Our target is NinG, whose residues carry no prefix: MKRITQREALDLGLTRFYTGKKCIHGHDSERYTLSGECVQCNNERARRQAKLRSEKMKAARMAREAA

We start from this antibody Fv, its heavy (H:) and light (L:) chains each numbered sequentially: VH: QVQLVQSGAEVKKPGSSVKVSCKASGGSFNNLYLGWVRQAPGQGLEWVGSVLLIRGTTNYARKFQGRVTITADKSSNIAYMELTSLRFEDTAVYYCARVFVSIDKETGKLIPKPIIVWGQGTTVTVSS VL: QSALTQPPSASGSPGQSVTISCTGTYNDVDFSSEYSWYQQHAGKVPKLMIFEHNPRLSGVPDRFSGSKSGNTASLTVSGLQAEDEADYYCSSTPVLLQQLVFGGGTKLTVL

Here is the predicted structure of the unmutated complex.
């Protein structure tokens, strides 16, 4: 991937940039221009949140069925 | 970040034309991908078209093809949207917008994504 | 008319959670895998809240979250506050059209 700074991406109007450095969690990933967040970190957070919602909904269904 | 300031409200008759201006400041005009979005009273957002300023390349929504022209004057940092053959249904607030793009890996095409900056809007009323 | 379908309205009481859906129904066009969400208070210009499904724009409260499953993107507002009363629009871009498509909008009412 070609290295581009966040400032350059902002100036060019690009949705992502790549620093060439790993994030604090060890990902070699692009970053979102608008937040600076590592794309892979965000994807992992989204998966965790989706799993928690699914488990919460399953628990609520089981509680209603037991009543 | 760029700022977008639009021309004032307009009242037009059916069959006439309107030309809305959008002045950009605080950034590089040539780097902008500018979109135009409208919103009729009580209705949702609707894409009208865009211009990639560095190339002058325009892309118009099918609904407006043949009636809309998007242009720019780089010396003044002003973009324009002209809509012709106005109908009552064209009554809306018209926004210019800075759009960020991604590059489609398979085709190399620029894909407009989020709108980052909105102009304040220009109300166009089509009335007899 | 829109290839992105949203419920026309949603409501909740302060402190509750509300989820607004956005489902792609357009044929012959491969929607980008990335959806954005805009908030528009009455009489104001729209404001970007969520982009690329779930990242929040800097300054957006963390009680706003985005997600996607298949062709359905979702915006969840937890800990609902009176100021969250607004219209919410999803958006995505069919690659072949290279044009933004907006959902029809959802009016969120805080009871």
């Amino acid at each position: 991937m070609k290295r581009i700074t966040q400032r350059e991406a902002l100036d060019l109007g690009l949705t992502r940039f790549y620093t060439g450095k790993k994030c604090i969690h060890g990902h070699d990933s692009e970053r979102y221009t608008l937040s600076g967040e590592c794309v892979q970190c965000n994807n992992e957070r989204a998966r965790r949140q989706a799993k928690l919602r699914s488990e919460k909904m399953k628990a609520a269904r089981m509680a209603r069925e037991a009543a | 970040q760029v700022q977008l300031v639009q021309s004032g409200a307009e009242v037009k008759k059916p069959g006439s034309s309107v030309k809305v201006s959008c002045k950009a400041s605080g950034g590089s005009f040539n780097n902008l991908y500018l979109g135009w979005v409208r919103q009729a009273p009580g209705q949702g957002l609707e894409w009208v078209g865009s211009v990639l300023l560095i190339r002058g390349t325009t892309n118009y929504a099918r609904k407006f093809q043949g009636r809309v022209t998007i242009t720019a004057d780089k010396s003044s940092n002003i973009a324009y949207m002209e809509l012709t053959s106005l109908r009552f249904e064209d009554t809306a607030v018209y926004y210019c917008a800075r759009v960020f793009v991604s590059i489609d890996k398979e085709t190399g095409k620029l894909i407009p994504k989020p709108i980052i900056v909105w102009g304040q809007g220009t109300t166009v009323t089509v009335s007899s | 008319q829109s290839a992105l379908t949203q419920p026309p309205s949603a409501s909740g009481s302060p402190g509750q959670s509300v989820t607004i859906s956005c489902t792609g129904t357009y044929n012959d066009v491969d929607f980008s895998s990335e959806y954005s969400w805009y908030q528009q208070h009455a009489g104001k210009v729209p404001k970007l809240m969520i982009f690329e499904h779930n990242p929040r724009l800097s300054g957006v409260p963390d009680r706003f979250s985005g997600s996607k499953s298949g062709n359905t993107a979702s915006l969840t507002v937890s800990g609902l506050q009176a100021e969250d009363e607004a219209d919410y629009y999803c958006s995505s871009t069919p690659v072949l059209l290279q044009q933004l498509v907006f959902g029809g909008g959802t009016k969120l009412t805080v009871l």

Every structure and every verdict on binding here comes from computation, not from experiment.

## Mutant 1

Once H:F100I and H:V101A are made in CDR-H3, the predicted interaction stays about as strong. Isoleucine keeps the phenylalanine's contacts with L10 and G13 but misses L34. Hydrogen bonds to the target's backbone disappear, from H:101 to G13 and T15 and from H:R98 to L10 and D11, while L:F51 gains S35. The contacts don't explain the tie, and we keep the starting sequence as our working design.

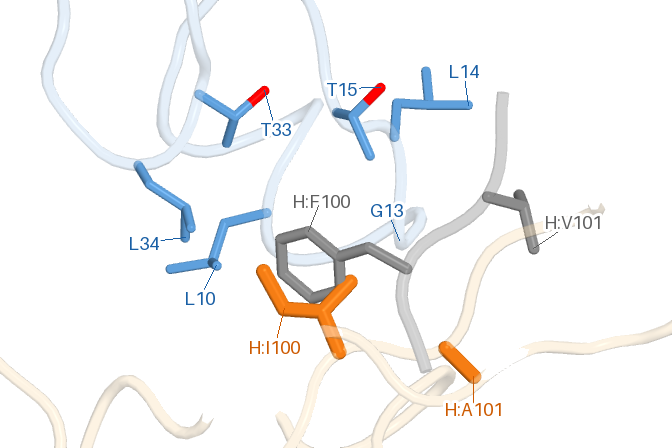
Here are H:F100I and H:V101A near L10, G13, T15 and L34, with old side chains gray, new ones orange and target residues blue. Only one of the repeated predictions is pictured each time, with dashes for its possible hydrogen bonds; some don't hold up in repeat predictions, and the text doesn't count them.

## Mutant 2

Next we evaluate H:V99H with L:P55L, and the result is a far looser predicted binder, with no reliable pose. H:V99 only grazes G13, while L:P55, in CDR-L2, rests against Y32. Either larger replacement might disturb its loop.

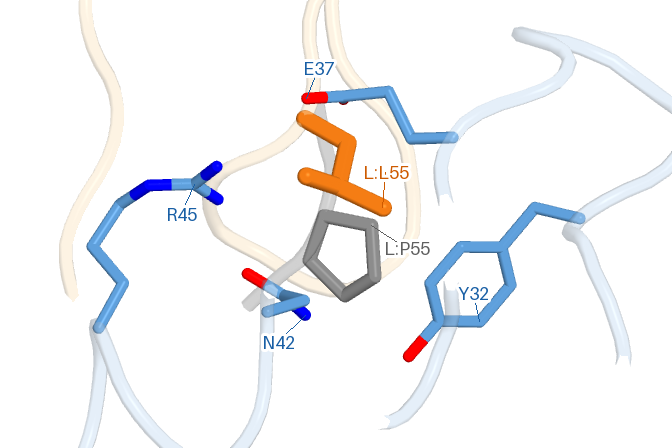
We see L:P55L near Y32, E37, N42 and R45.

## Mutant 3

With H:F100L and H:K105P, the modelled hold on the target tightens. Leucine keeps G13 and L34 and trades L10 for T15, so a smaller hydrophobic side chain may fit these loops better. H:105 makes no lasting contact either way, though proline could stiffen CDR-H3. Both edits enter the working design.

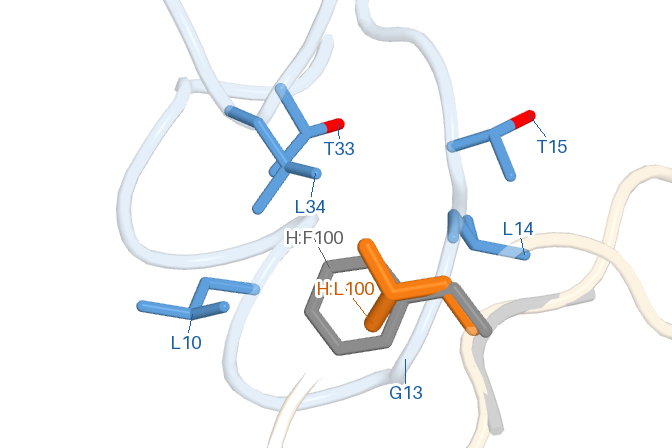
This is H:F100L among L10, G13, T15 and L34.

## Mutant 4

Once we introduce H:L100K and H:I103L, the antibody is predicted to bind far more loosely, and we have no trustworthy pose. H:I103 only brushes L14, whereas H:L100 nestles against G13, T15 and L34. Burying a lysine's charge there is plausibly costly.

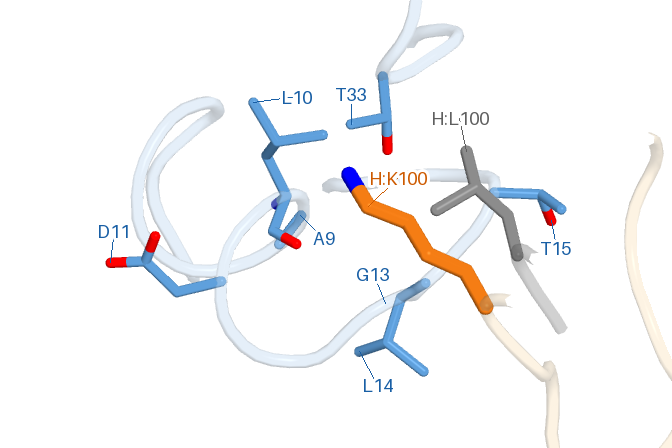
H:L100K is laid onto the earlier pose, near L10, G13 and T15.

## Mutant 5

Against the target, the mutant with H:S28T and H:I103L is predicted to outperform the working design. In CDR-H1, threonine forms a hydrogen bond to D11 that serine lacked, and H:N31 gains one to the same aspartate. H:103 loses its faint contact with L14, so the threonine is the likelier contributor.

We carry both forward. Notice that H:I103L is tolerated here, which points to the lysine as the previous mutant's problem.

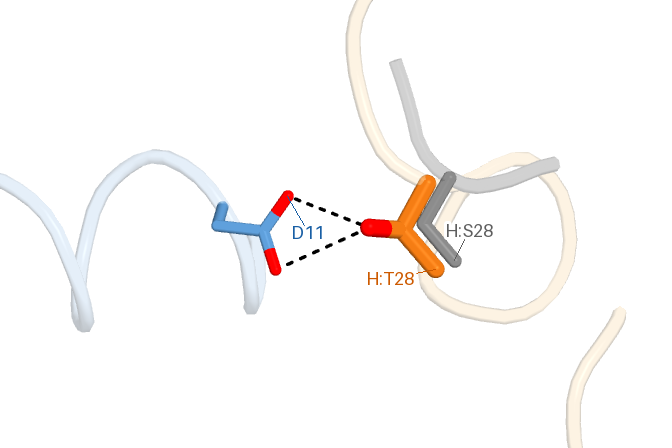
Here is H:S28T beside D11.

## Mutant 6

Once H:N31D and H:L100S are made, the computed interaction is severely undermined, leaving no dependable pose. H:N31 hydrogen-bonds to D11 and leans on L12, so aspartate would put two negative charges together. Serine, meanwhile, would remove most of the leucine's surface against G13, T15 and L34. Either could be responsible.

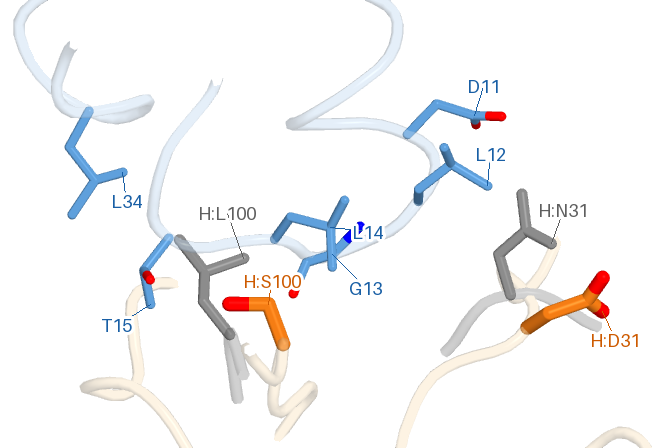
H:N31D and H:L100S are laid onto the earlier pose, near D11, L12, G13 and L34.

## Mutant 7

Now we evaluate H:L110I with L:E34W, and we get a tighter predicted binder. The CDR-L1 glutamate gives up its salt bridge to R16, and the tryptophan finds no stable partner. H:110 has none before or after, and H:R98 loses its bond to the D11 backbone. These contacts don't explain the gain, but both edits join the working design.

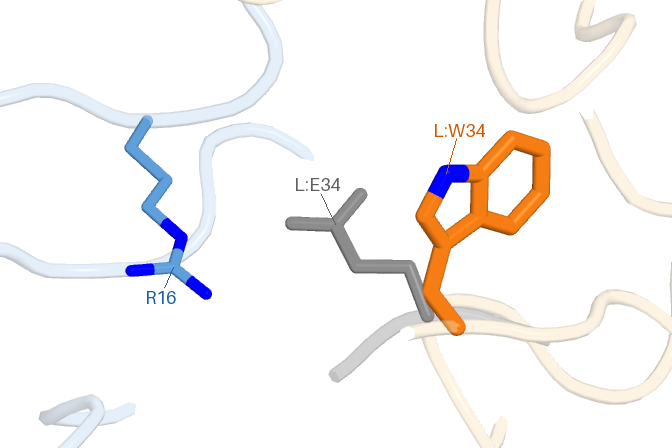
We see L:E34W alongside R16.

## Mutant 8

With H:T28R and H:N31K, the predicted hold loosens. You might expect positive charges to suit D11, yet both positions lose their hydrogen bonds to it. Lysine retains only L12, and H:L100 loses a contact it has by now made with L14. Short, neutral polar groups seem better placed for this aspartate.

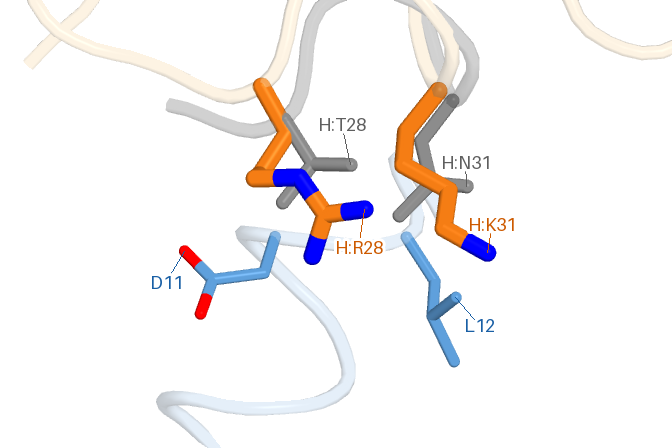
These are H:T28R and H:N31K near D11 and L12.

## Mutant 9

Once we introduce H:I54G and L:T93S, the antibody is expected to bind much as before. These positions, in CDR-H2 and CDR-L3, make no sustained target contact in either form, which may be why. Elsewhere, H:N31 adds packing against D11 and H:L100 loses L14. The working design stands.

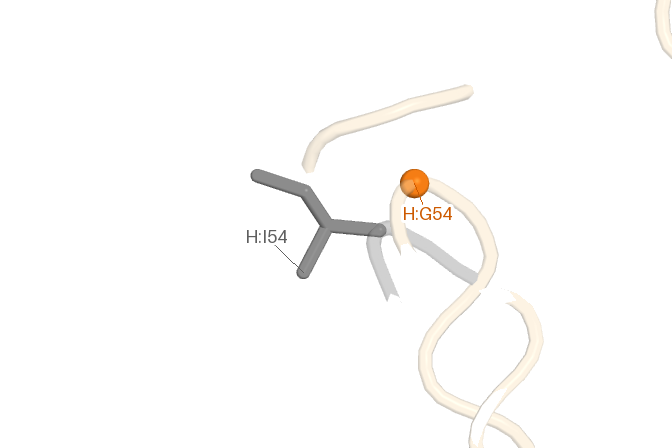
This is H:I54G, with no target residue close enough to draw.

## Mutant 10

Against the target, the mutant with H:V101K and H:P112K performs far worse in the prediction. H:101 keeps its backbone bond to G13 but loses the one to T15, which the new H:K112 merely grazes. H:N31 lets go of D11, H:L100 loses L14, and L:R56 approaches the like-charged R45. The proline had no regular target contact, but it may support the shape of CDR-H3.

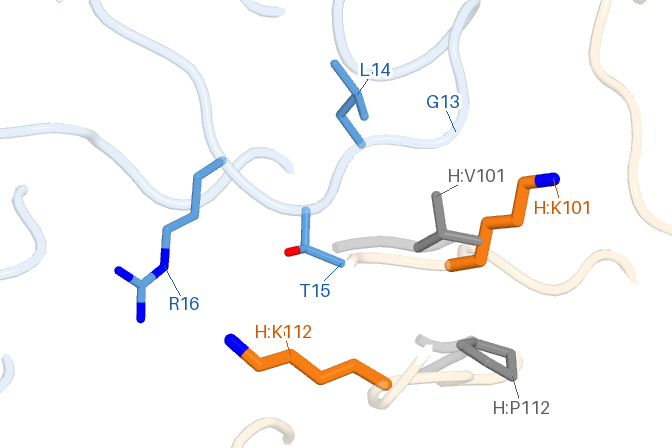
Here are H:V101K and H:P112K along G13 to R16.

## Mutant 11

Once H:P112K and L:Q98K are made, the modelled interaction is again badly undermined. H:K112 now sits near the positive R16, and H:N31 again loses its bonds to D11. L:98, in CDR-L3, engages the target in neither form. Two large losses share H:P112K, making it our suspect, though we haven't seen it alone.

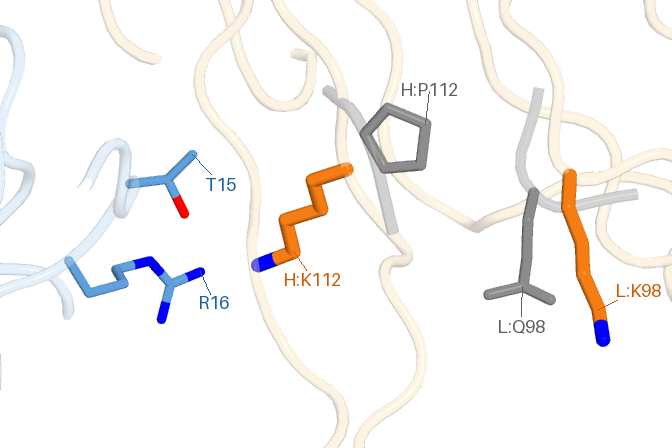
We see H:P112K and L:Q98K, with T15 and R16.

## Mutant 12

The pair under evaluation is H:R98F and H:I116Y, and it gives a looser predicted binder. Phenylalanine lies against G13 but cannot make arginine's hydrogen bond to the L10 backbone. Tyrosine keeps L34 and adds L10, while H:T28 and H:N31 both lose their bonds to D11. The extra packing apparently doesn't repay the lost polar contacts.

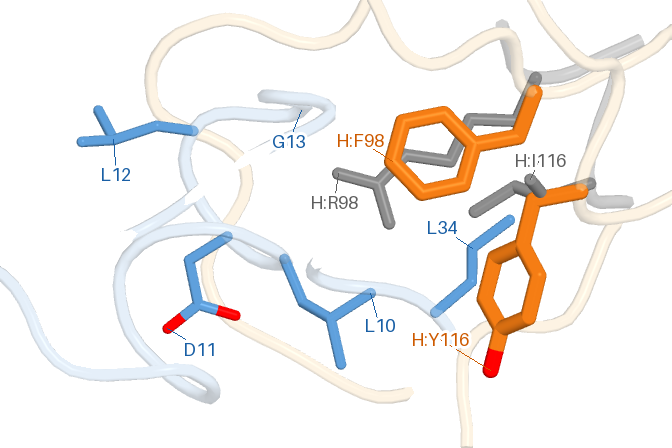
These are H:R98F and H:I116Y near L10, D11, G13 and L34.

## Mutant 13

With L:N54V and L:L57M, both in CDR-L2, the computed hold is essentially unchanged. Valine exchanges a hydrogen bond to N42 for contact with A46, L:P55 picks up N42, and methionine covers L34 as leucine did. It looks like an even trade, and we carry neither edit forward.

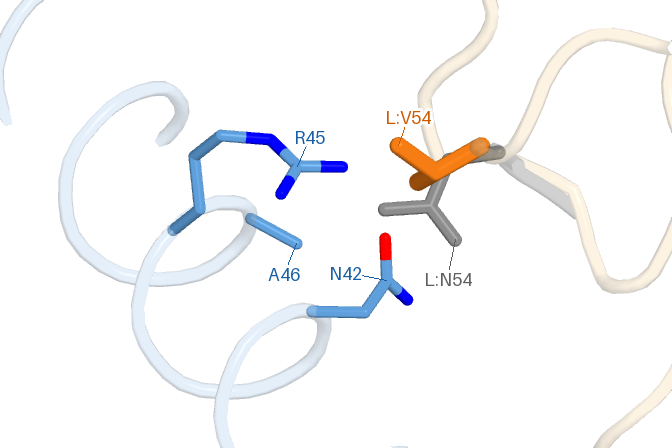
Here is L:N54V near N42, R45 and A46.

## Mutant 14

Once we introduce H:L100I and L:L57V, predicted binding is far looser. Isoleucine keeps G13, L14 and T15 but swaps L34 for T33, and the shorter valine scarcely reaches L34. L:R56 also nears the positive R45. New hydrogen bonds, from H:R98 to the D11 backbone and L:S58 to the L34 backbone, seem unable to offset this thinner packing.

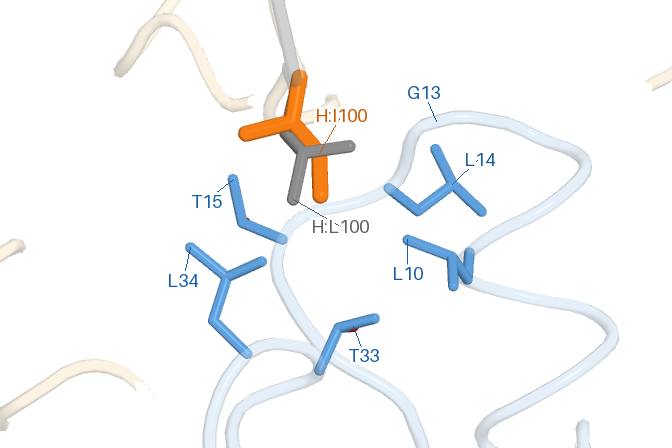
This is H:L100I among G13, L14, T15, T33 and L34.

## Mutant 15

Against the target, the mutant with H:P114A and L:F51Y is computed to fare far worse than the working design. The framework ring at L:51 keeps Y32 but shifts from L34 to T15, perhaps to accommodate its new hydroxyl. Alanine loses proline's light touch on T15 and L34, H:L100 loses L14, and L:R56 approaches R45. Again, L34 has less cover.

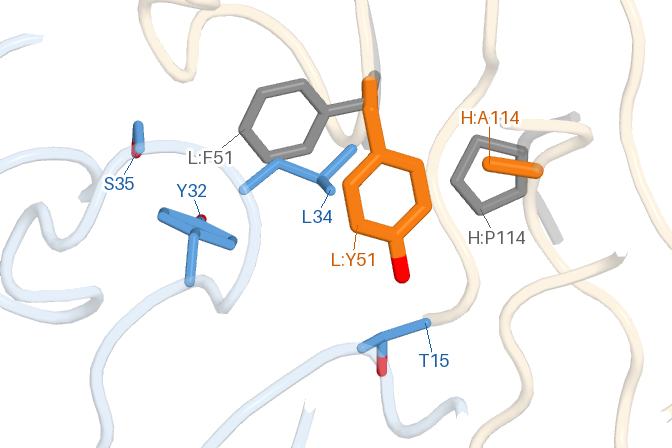
We see L:F51Y and H:P114A around T15, Y32 and L34.

## Mutant 16

Once H:R98S and H:V99A are made, the predicted interaction is greatly weakened, and no convincing pose emerges. Serine is probably too short to replace arginine's bond to the L10 backbone. H:V99 hardly meets G13, but it may brace the base of CDR-H3.

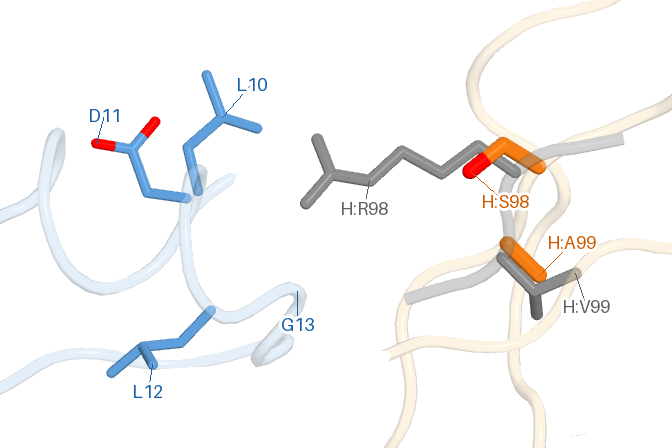
H:R98S and H:V99A are laid onto the earlier pose, beside L10 to G13.

## Mutant 17

Here we evaluate H:I116T with L:N54L, and the modelled binder is looser. Threonine still meets L34, with less hydrophobic surface to offer. Leucine gives up the hydrogen bond to N42 and settles on Y32, which L:P55 loses. H:L100 also parts from L14 and T15. Gains by H:P114 on L34, L:F51 on T15 and L:E52 on Y32 apparently fall short.

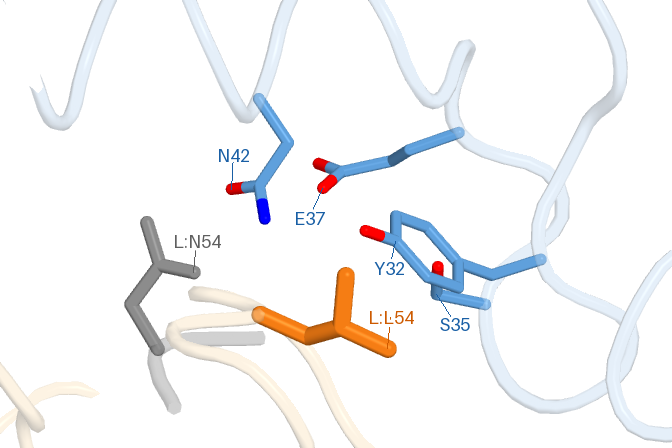
This is L:N54L near Y32 and N42, with the old binder laid onto the new pose.

## Mutant 18

With L:P55A and L:L57G, the predicted hold loosens. Alanine still rests on Y32, but glycine has no side chain and all but loses L34. That missing leucine is the likelier cause, and a new hydrogen bond from L:N54 to N43 doesn't appear to compensate.

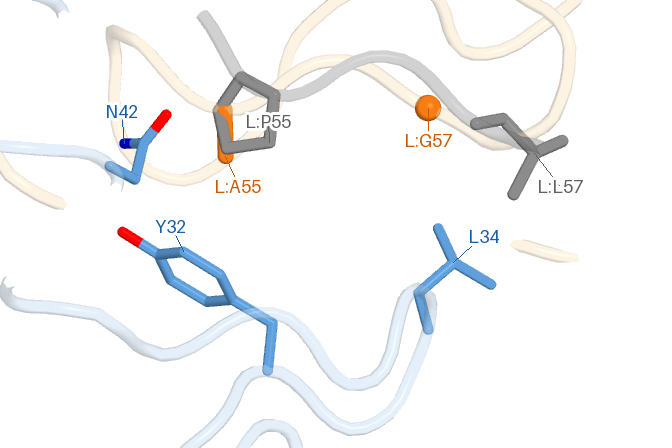
Here are L:P55A and L:L57G near Y32, L34 and N42.

## The design we take away

Our best design is mutant 7, carrying H:S28T, H:F100L, H:I103L, H:K105P, H:L110I and L:E34W. It is predicted to bind far better than the start, with moderate confidence in the modelled interface.

Its sequence is: VH: QVQLVQSGAEVKKPGSSVKVSCKASGGTFNNLYLGWVRQAPGQGLEWVGSVLLIRGTTNYARKFQGRVTITADKSSNIAYMELTSLRFEDTAVYYCARVLVSLDPETGKIIPKPIIVWGQGTTVTVSS VL: QSALTQPPSASGSPGQSVTISCTGTYNDVDFSSWYSWYQQHAGKVPKLMIFEHNPRLSGVPDRFSGSKSGNTASLTVSGLQAEDEADYYCSSTPVLLQQLVFGGGTKLTVL

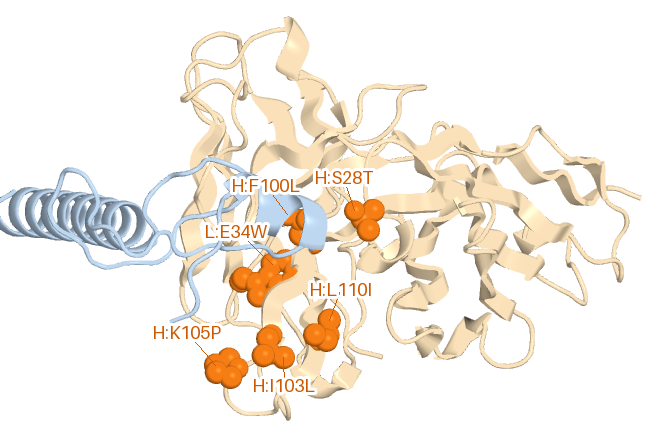
The whole final complex shows the target in pale blue, the binder in pale orange and the changed side chains as orange spheres.

So what does NinG want from a binder? Our edits came in pairs, so preferences at single positions are inferences. The predictions favor hydrophobic cover around L34: leucine at H:100, isoleucine at H:116, phenylalanine at L:51, and leucine or methionine at L:57. At D11, they favor short, neutral hydrogen-bonding side chains, H:T28 and H:N31, with the long H:R98 reaching the L10 backbone nearby.

Around these, H:V101 pairs its backbone with G13 and T15, L:F51 and L:P55 lie against Y32, and L:E52 forms a salt bridge to R16. The salt bridge from L:34 appears dispensable, and L:54 can trade its hydrogen bond for packing on A46.

The predictions argue against charged or small polar residues at H:100, either charge at H:31, lysine at H:112 near R16, and shorter side chains at L:57. They also favor leaving H:R98 and H:V99 in place at the base of CDR-H3.